# Mutations in a minibinder against a DUF3024 domain-containing protein

The target was a DUF3024 domain-containing protein from Actinomycetes.

Target sequence: MAAVSTPEIHVRRIASYCAGRVPNHLRDQVQVVHNVRGSAVTIIETRPPWDGSDGEWTRRPIAQLRYDRRRWRLWWPDRRNRWHAVDAPAAHSPDPLLEILDDPTRAPFW

Starting binder sequence: SPYAEFERLLRYLPGNVYTNLLIRYDALKRAGGEEAERKVRELVEIAREFGRAHPDMLASEEDA

Modelled complex:
């Protein structure tokens, strides 16, 4: 079975979205990063320890984009990190799905 | 004050909601004034509505 490969251009778009998500002056309070595993790209929020210590930053998944049969679909994690599909059409590129993350009418991202 | 109330609520918000609201709040806090305060009160209501709609998604004291 050929390895499922996500289009590099799409993964770069997701990475760029994450890198540009938080203004530079707020990066000491929150950052958004991504992780690629197989055909899935997970968007992760990180925060420093809220008590001000030099400890490990928290990592909380925000969303996951899954690539299958030339389409991306969006998933969200509940509090226990179980994944649920977002009610949205599969998309040829990440952009329509990334827009949902910023849409104030779409729970749970708002 | 609505600034203090919002900062208290923000701490418990999950993931993308936290990031979205922090960015907006920072801009309003920097701007200051009566219009900014009015918009911060709107952010307080957004955070409260999120907690009512999705109580299972709020962070605990140990997570915050």
């Amino acid at each position: 079975m050929a390895a499922v490969s996500t289009p590099e251009i799409h993964v770069r778009r997701i990475a760029s979205y994450c890198a540009g998500r938080v203004p530079n002056h707020l990066r000491d309070q929150v950052q958004v990063v991504h992780n690629v595993r197989g055909s899935a790209v997970t968007i992760i929020e990180t925060r420093p320890p809220w008590d001000g210590s030099d400890g490990e930053w928290t990592r909380r998944p925000i969303a996951q984009l899954r690539y299958d049969r030339r389409r991306w679909r969006l998933w969200w994690p509940d509090r226990r990190n179980r994944w649920h599909a977002v009610d949205a059409p599969a998309a040829h590129s990440p952009d329509p799905l990334l827009e949902i993350l910023d849409d104030p009418t779409r729970a749970p991202f708002w | 004050s609505p600034y203090a109330e919002f900062e208290r609520l923000l701490r418990y918000l999950p993931g993308n909601v936290y990031t979205n609201l922090l960015i907006r709040y920072d801009a309003l806090k920097r701007a200051g004034g009566e219009e900014a305060e009015r918009k911060v009160r709107e952010l307080v209501e957004i955070a409260r509505e999120f907690g009512r709609a999705h109580p299972d998604m709020l962070a605990s004291e140990e997570d915050a």

All structures and binding effects described here were inferred by computation, and none was observed experimentally.

## Round 1: Y to R at position 18, D to A at position 56

Binder Y18, in helix 2, lay against target V30 and R47, while loop residue D56 grazed target R79. Incorporating both mutations was predicted to reduce affinity, and the starting design remained the template. The variant had no reliable pose. An arginine may have been repelled by R47, although either mutation could have been responsible.

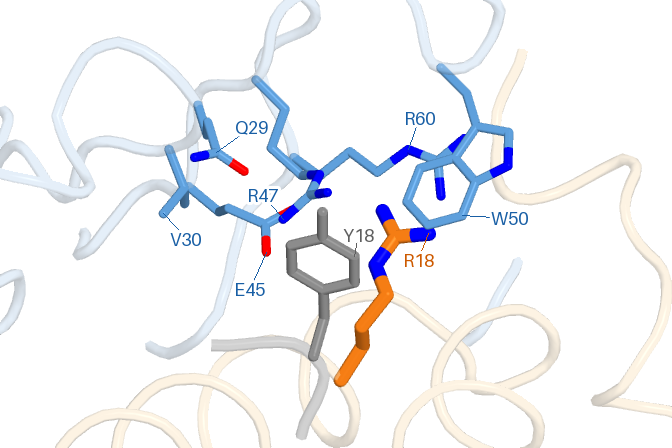
Y to R at position 18 near target V30 and R47, with the old side chain in gray, the new one in orange and target residues in blue. Here and below, any dashes link polar atoms that lie close in one sampled model; a bond that most other predictions lack is treated as absent in the text.

## Round 2: L to A at position 13, L to Q at position 22

The backbone of binder loop residue L13 hydrogen-bonded to target R47, and L22 in helix 2 rested on target V30. Our model estimated that the pair diminished binding, so it was discarded. The complex could not be modelled with confidence. Alanine can make the same backbone bond, which cast some suspicion on the polar glutamine beside V30.

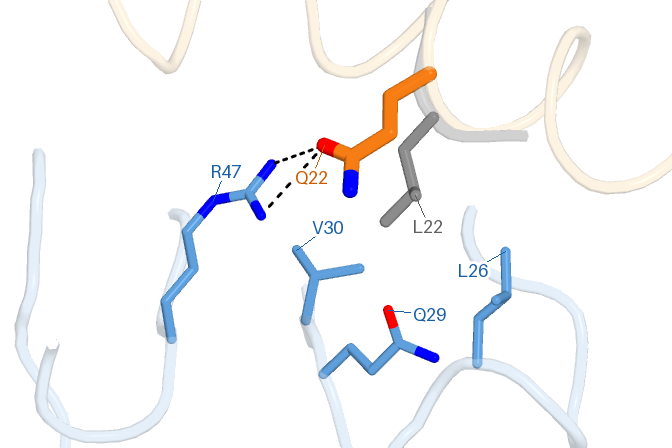
L to Q at position 22, with target L26, Q29, V30 and R47.

## Round 3: L to A at position 22, M to F at position 57

Binder L22, the partner of target V30, was shortened, and loop residue M57, which brushed target W76 and R79, became aromatic. Predicted affinity weakened, and the template stood. Again no dependable pose emerged. Alanine may have been too small to cover V30, but the phenylalanine's effect could not be separated.

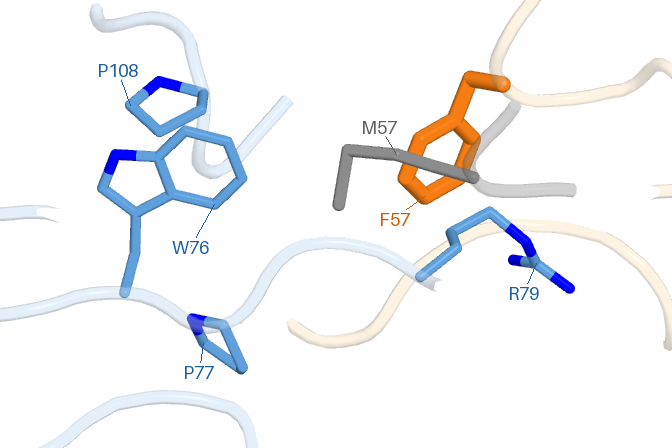
M to F at position 57, with target W76, P77, R79 and P108.

## Round 4: A to L at position 59

Binder A59, in the C-terminal loop, had no persistent contact with the target. The result was a better predicted binder, which became the template. L59 packed against target R60, probably because leucine could reach the nonpolar stretch of the arginine side chain. Elsewhere, the backbone of binder R11 gained a hydrogen bond to target R47, and binder T19 lost its bond to target E45.

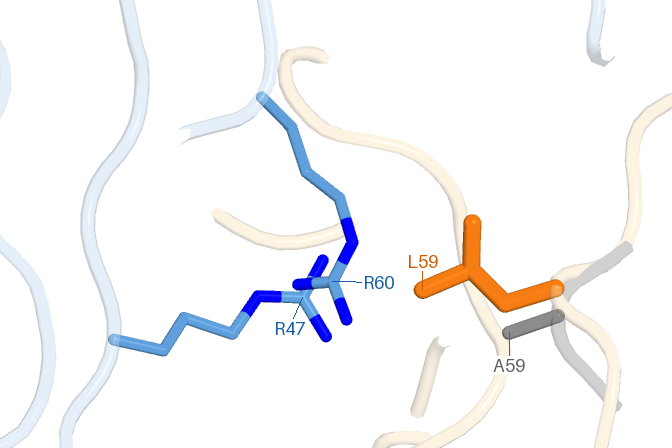
A to L at position 59, with target R47 and R60.

## Round 5: L to V at position 59, A to V at position 64

Binder L59 lay on target R60, which the terminal A64 touched lightly. Incorporating the two valines was not expected to alter affinity appreciably, and the template was retained. V59 and V64 only skimmed target R47 and W50, respectively. Binder T19 regained its bond to target E45 and binder R30 met target H25, perhaps offsetting the lost packing.

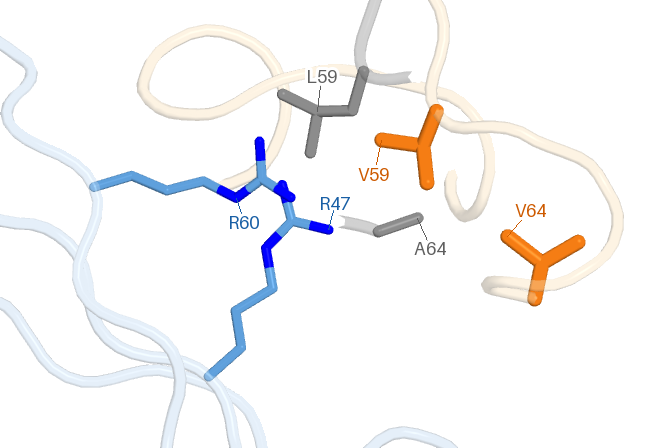
L to V at position 59 and A to V at position 64, with target R47 and R60.

## Round 6: L to E at position 22

In the template, binder L22 contacted target L26 and V30. Our model estimated that glutamate greatly diminished binding, and it was rejected. No credible pose remained. Burying a charge against two nonpolar side chains would be costly, and together with the glutamine and alanine variants this suggested a need for hydrophobic bulk.

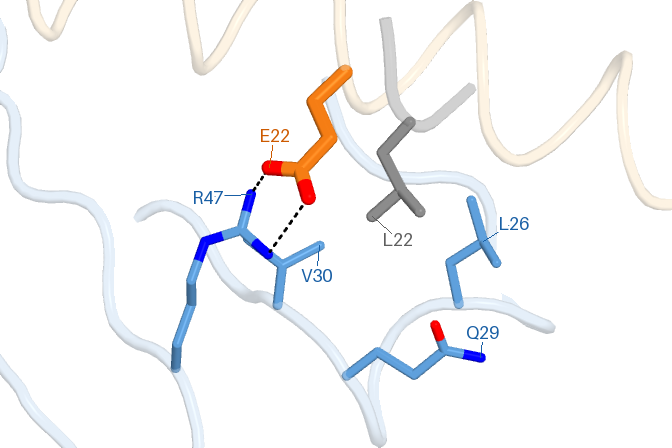
L to E at position 22, with target L26, Q29, V30 and R47.

## Round 7: D to S at position 26

Binder D26, in helix 2, hydrogen-bonded to target H25 and packed against both H25 and target L26. Serine left predicted affinity much as it was and was not adopted. It kept the hydrogen bond and the L26 contact, so a negative charge seemed dispensable here. New hydrogen bonds joined binder R30 to target H25 and binder T19 to target E45.

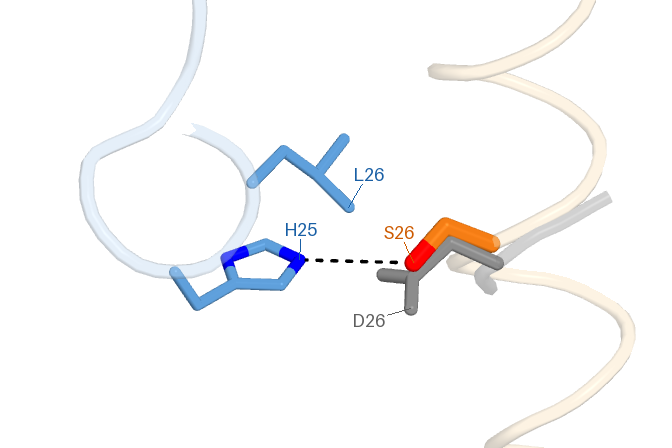
D to S at position 26, with target H25 and L26.

## Round 8: G to Q at position 15, L to Q at position 59

Binder G15, at the start of helix 2, made only glancing contact with target E45, R47 and I62, while L59 rested on target R60. The pair gave a worse predicted binder and was set aside. Q15 packed against E45 and R60, and Q59 hydrogen-bonded to R60, but binder R11 and L13 lost their backbone bonds to R47. The long glutamine at position 15 may have displaced that neighbouring segment, though its effect was not isolated.

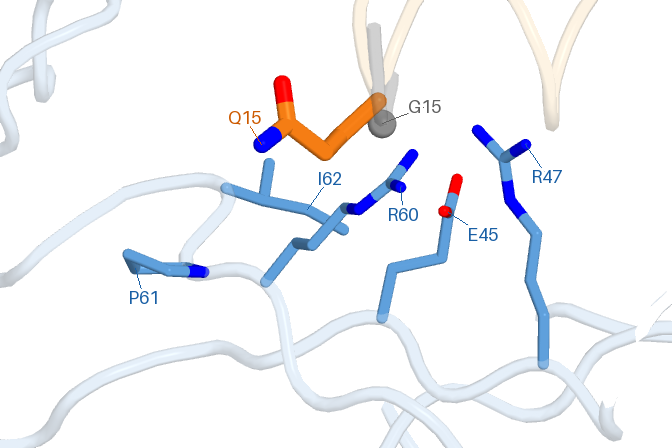
G to Q at position 15, with target E45, R47, R60 and I62.

## Round 9: V to N at position 17

Binder V17, in helix 2, sat against target W110. Incorporating asparagine was predicted to make little difference to affinity, so valine stayed. N17 made faint contacts with target P108, F109 and W110, and the backbone of binder D56 gained a hydrogen bond to target R79. The valine's packing apparently contributed little, or its loss was compensated.

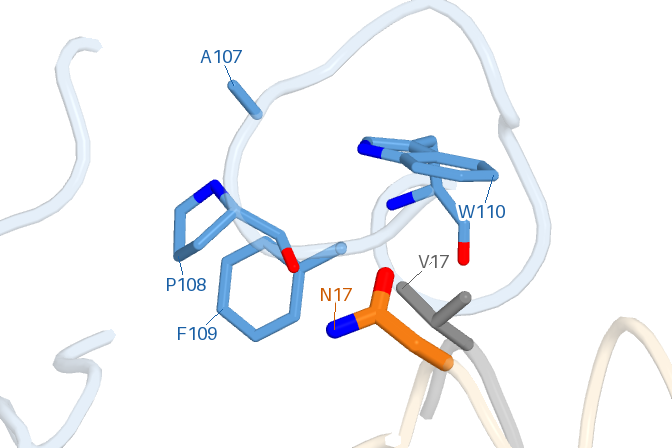
V to N at position 17, with target P108, F109 and W110.

## Round 10: I to S at position 23

Binder I23, in helix 2, packed against target P23. Our model estimated that serine sharply diminished binding, and the template was unchanged. The variant could not be placed reliably on the target. A small polar side chain probably left the nonpolar proline ring uncovered.

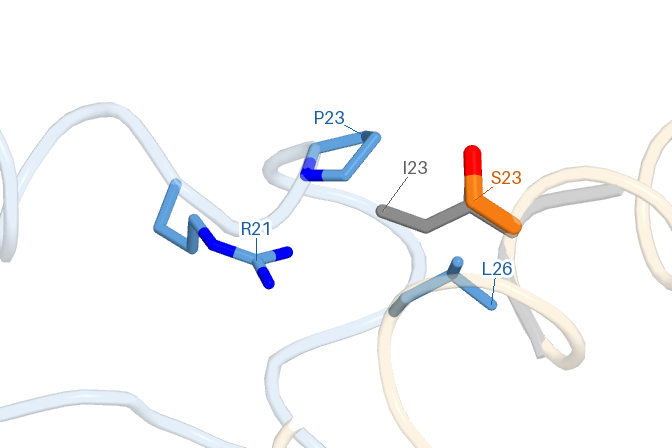
I to S at position 23, with the variant laid onto the earlier design's pose beside target R21, P23 and L26.

## Round 11: F to T at position 50, L to S at position 58

Binder F50, in helix 3, lay against target W110, and loop residue L58 grazed target R79. These mutations weakened predicted affinity and were dropped. Neither new residue held a contact, and binder L59 and D63 lost their packing and backbone hydrogen bond, respectively, with target R60. Removing two large hydrophobic groups may have both uncovered W110 and loosened the binder's tail.

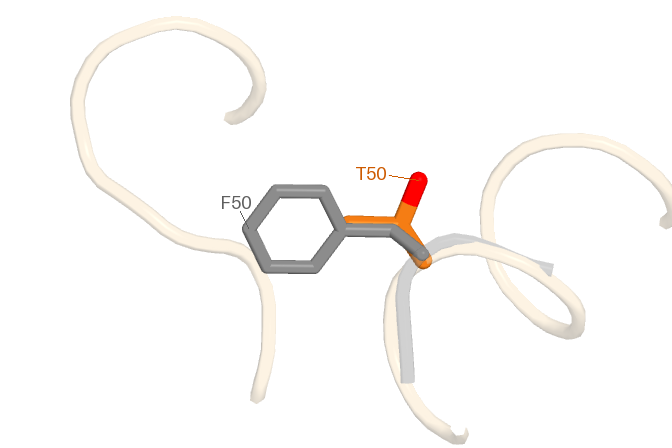
F to T at position 50, with the old binder laid onto the new pose and no target residue close enough to be drawn.

## Round 12: Y to F at position 18, T to I at position 19

In helix 2, binder Y18 contacted target V30 and R47, and T19 contacted target R21. Together the mutations gave a better predicted binder, and both entered the template. F18 kept the tyrosine's partners, I19 reached V30 as well as R21, and binder L22 gained contact with target Q29. More complete hydrophobic packing around V30 was a plausible reason, although neither mutation was tested alone.

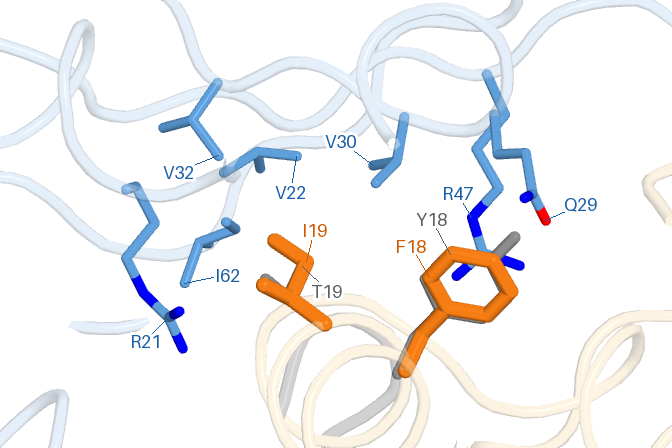
Y to F at position 18 and T to I at position 19, with target R21, Q29, V30 and R47.

## Round 13: L to A at position 28, D to E at position 63

Binder L28, in helix 2, had no lasting target contact, whereas D63 in the tail formed a salt bridge and a backbone hydrogen bond with target R60. Incorporating the pair was predicted to boost affinity, and both were carried forward. A28 stayed clear of the target, while E63 formed a salt bridge with target R79. The glutamate's longer reach may have helped, but an indirect effect of the alanine could not be excluded.

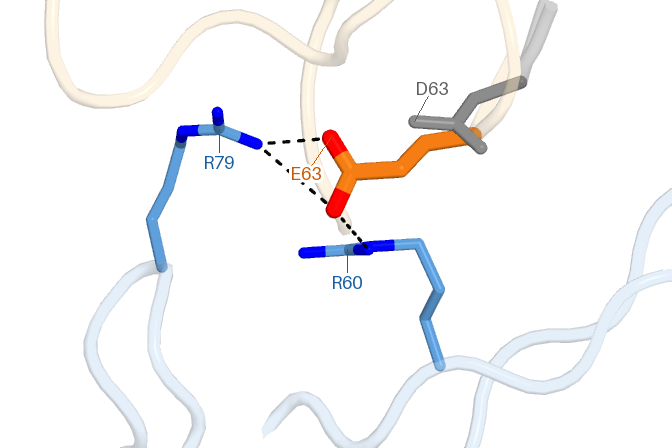
D to E at position 63, with target R60 and R79.

## Round 14: G to S at position 15

Binder G15 still lay only loosely against target E45, R47 and I62. Our model estimated that serine boosted binding, making this variant the template. S15 hydrogen-bonded to E45 and packed against E45 and I62, and binder I19 gained contact with target V22. The site appeared to have room for a short hydrogen-bond donor, whereas the glutamine of round 8 may have been too long.

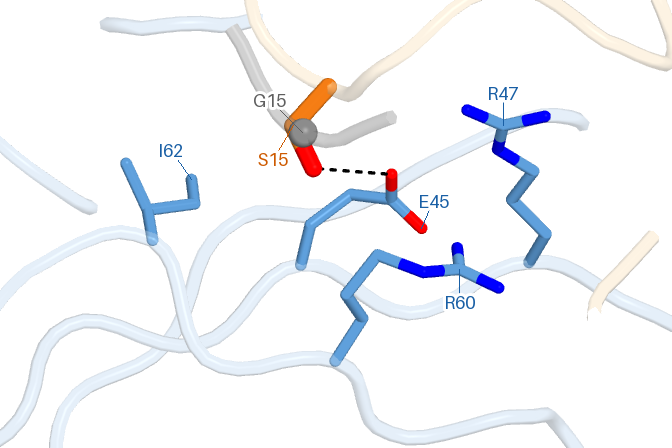
G to S at position 15, with target E45, R47, R60 and I62.

## Round 15: N to T at position 16

Binder N16, in helix 2, hydrogen-bonded to target R21 and to the backbone of target L101 and F109, and packed against target W110. Threonine left predicted affinity essentially unchanged and was not kept. T16 retained only the W110 contact, which binder M57 lost. The contacts did not explain this tolerance, though polar bonds can add little net stability when water competes for them.

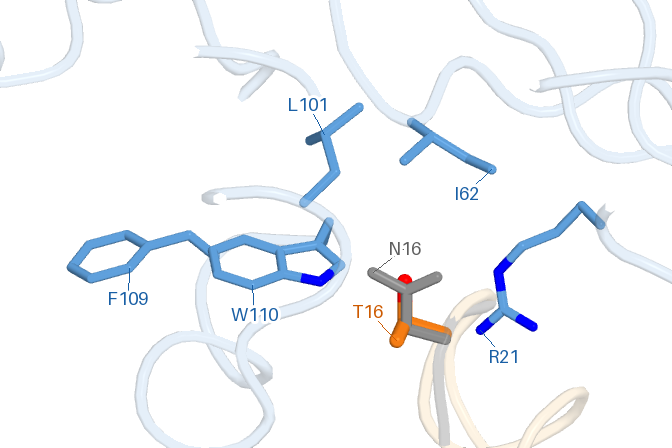
N to T at position 16, with target R21, L101, F109 and W110.

## Round 16: R to K at position 11, E to D at position 63

Binder R11, in helix 1, packed on target W50 and bonded through its backbone to target R47. Binder E63 had a salt bridge to target R79 and a backbone bond to target R60. The outcome was a worse predicted binder, and the template stood. K11 preserved the arginine's contacts, but D63 kept only the backbone bond. As in round 13, this pointed to the value of reaching R79, without isolating it.

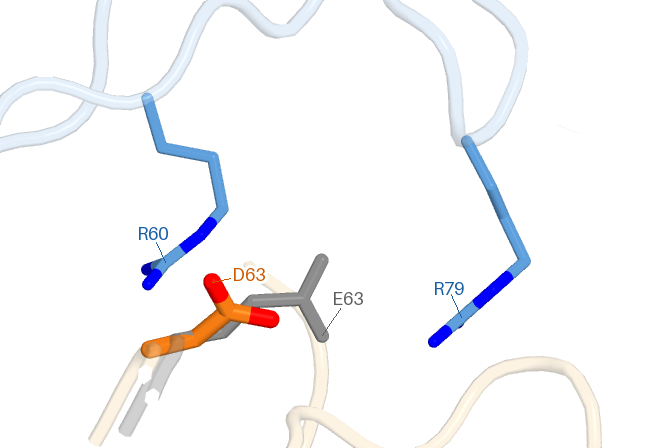
E to D at position 63, with target R60 and R79.

## Round 17: I to L at position 23, L to R at position 59

Binder I23 and L59 rested on target P23 and R60, respectively. Incorporating both mutations was predicted to reduce affinity severely, and neither was retained. L23 still packed on P23. R59 formed a salt bridge with target E45 but pressed its positive charge against target R47 and R60. Binder I19 lost target V22, and binder E63 lost its salt bridge to target R79. Repulsion was a likely cause, though the altered shape at position 23 may have contributed.

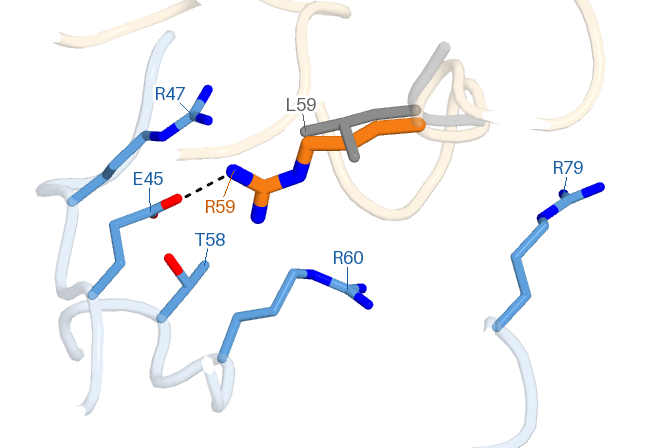
L to R at position 59, with target E45, R47, R60 and R79.

## Round 18: L to K at position 59

Binder L59, packed against target R60, was now mutated alone. Our model estimated that lysine diminished binding, so leucine remained. K59 also paired with target E45 while lying close to target R47, and binder N16 lost its bond to the backbone of target F109. The salt bridge apparently could not repay the repulsion and lost packing.

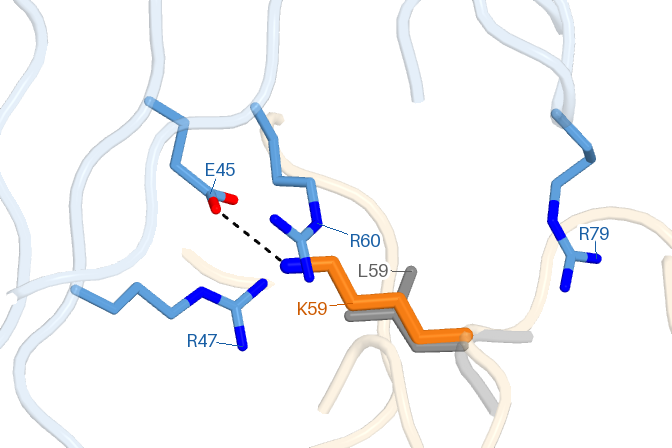
L to K at position 59, with target E45, R47, R60 and R79.

## Round 19: D to N at position 26

Binder D26 hydrogen-bonded to target H25 and lay against target L26. Asparagine weakened predicted affinity greatly and was rejected. N26 kept both contacts. Elsewhere, binder N20 lost its hydrogen bond to target R21, while binder P14 and E63 gained packing on target W110 and R79, respectively. The contacts did not account for so large an effect, and charge alone was a doubtful explanation because neutral serine had been tolerated in an earlier template.

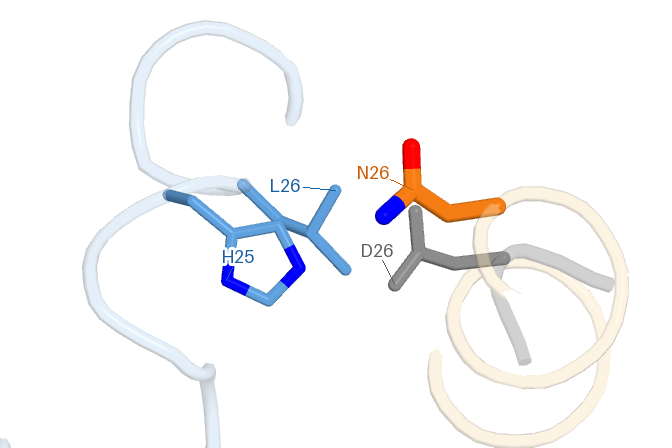
D to N at position 26, with target H25 and L26.

## The resulting design

The best design was the template from round 14. It differed from the start by G to S at position 15, Y to F at 18, T to I at 19, L to A at 28, A to L at 59 and D to E at 63. It was predicted to bind far better than the starting design, with a confidently modelled interface.

Final binder sequence: SPYAEFERLLRYLPSNVFINLLIRYDAAKRAGGEEAERKVRELVEIAREFGRAHPDMLLSEEEA

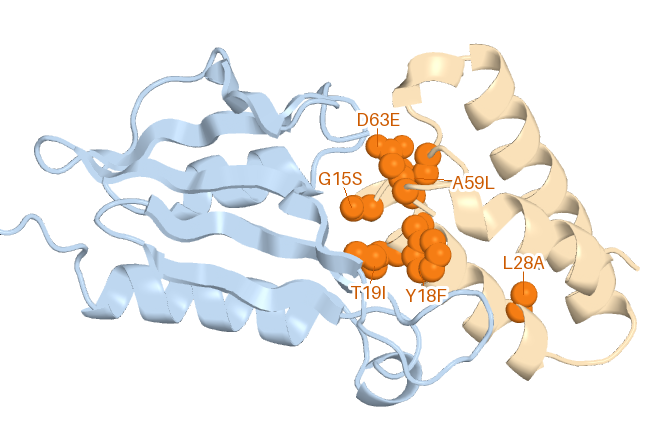
The whole final complex, with the target in pale blue, the binder in pale orange and the side chains that differ from the start as orange spheres.

## What the predictions favored against this target

Helix 2 of the binder carried most of the interface. The predictions favored an aromatic residue at position 18 against target V30 and R47, and hydrophobic side chains at 19, 22 and 23 over target V22, P23, L26 and V30. Glutamate at 22 and serine at 23 were especially damaging. Position 15 suited a short donor directed at target E45. Position 26, facing target H25, accepted aspartate or serine but not asparagine, while 16 and 17 each tolerated the substitution tried.

Outside this helix, the favored design kept backbone bonds from positions 11 and 13 to target R47, and phenylalanine at 50 against target W110. In the tail, the predictions favored a hydrophobic residue at 59 beside target R60 and, less certainly, a glutamate at 63 long enough to reach target R79. They argued against positive charge near target R47 and R60, even where it could form a salt bridge with target E45.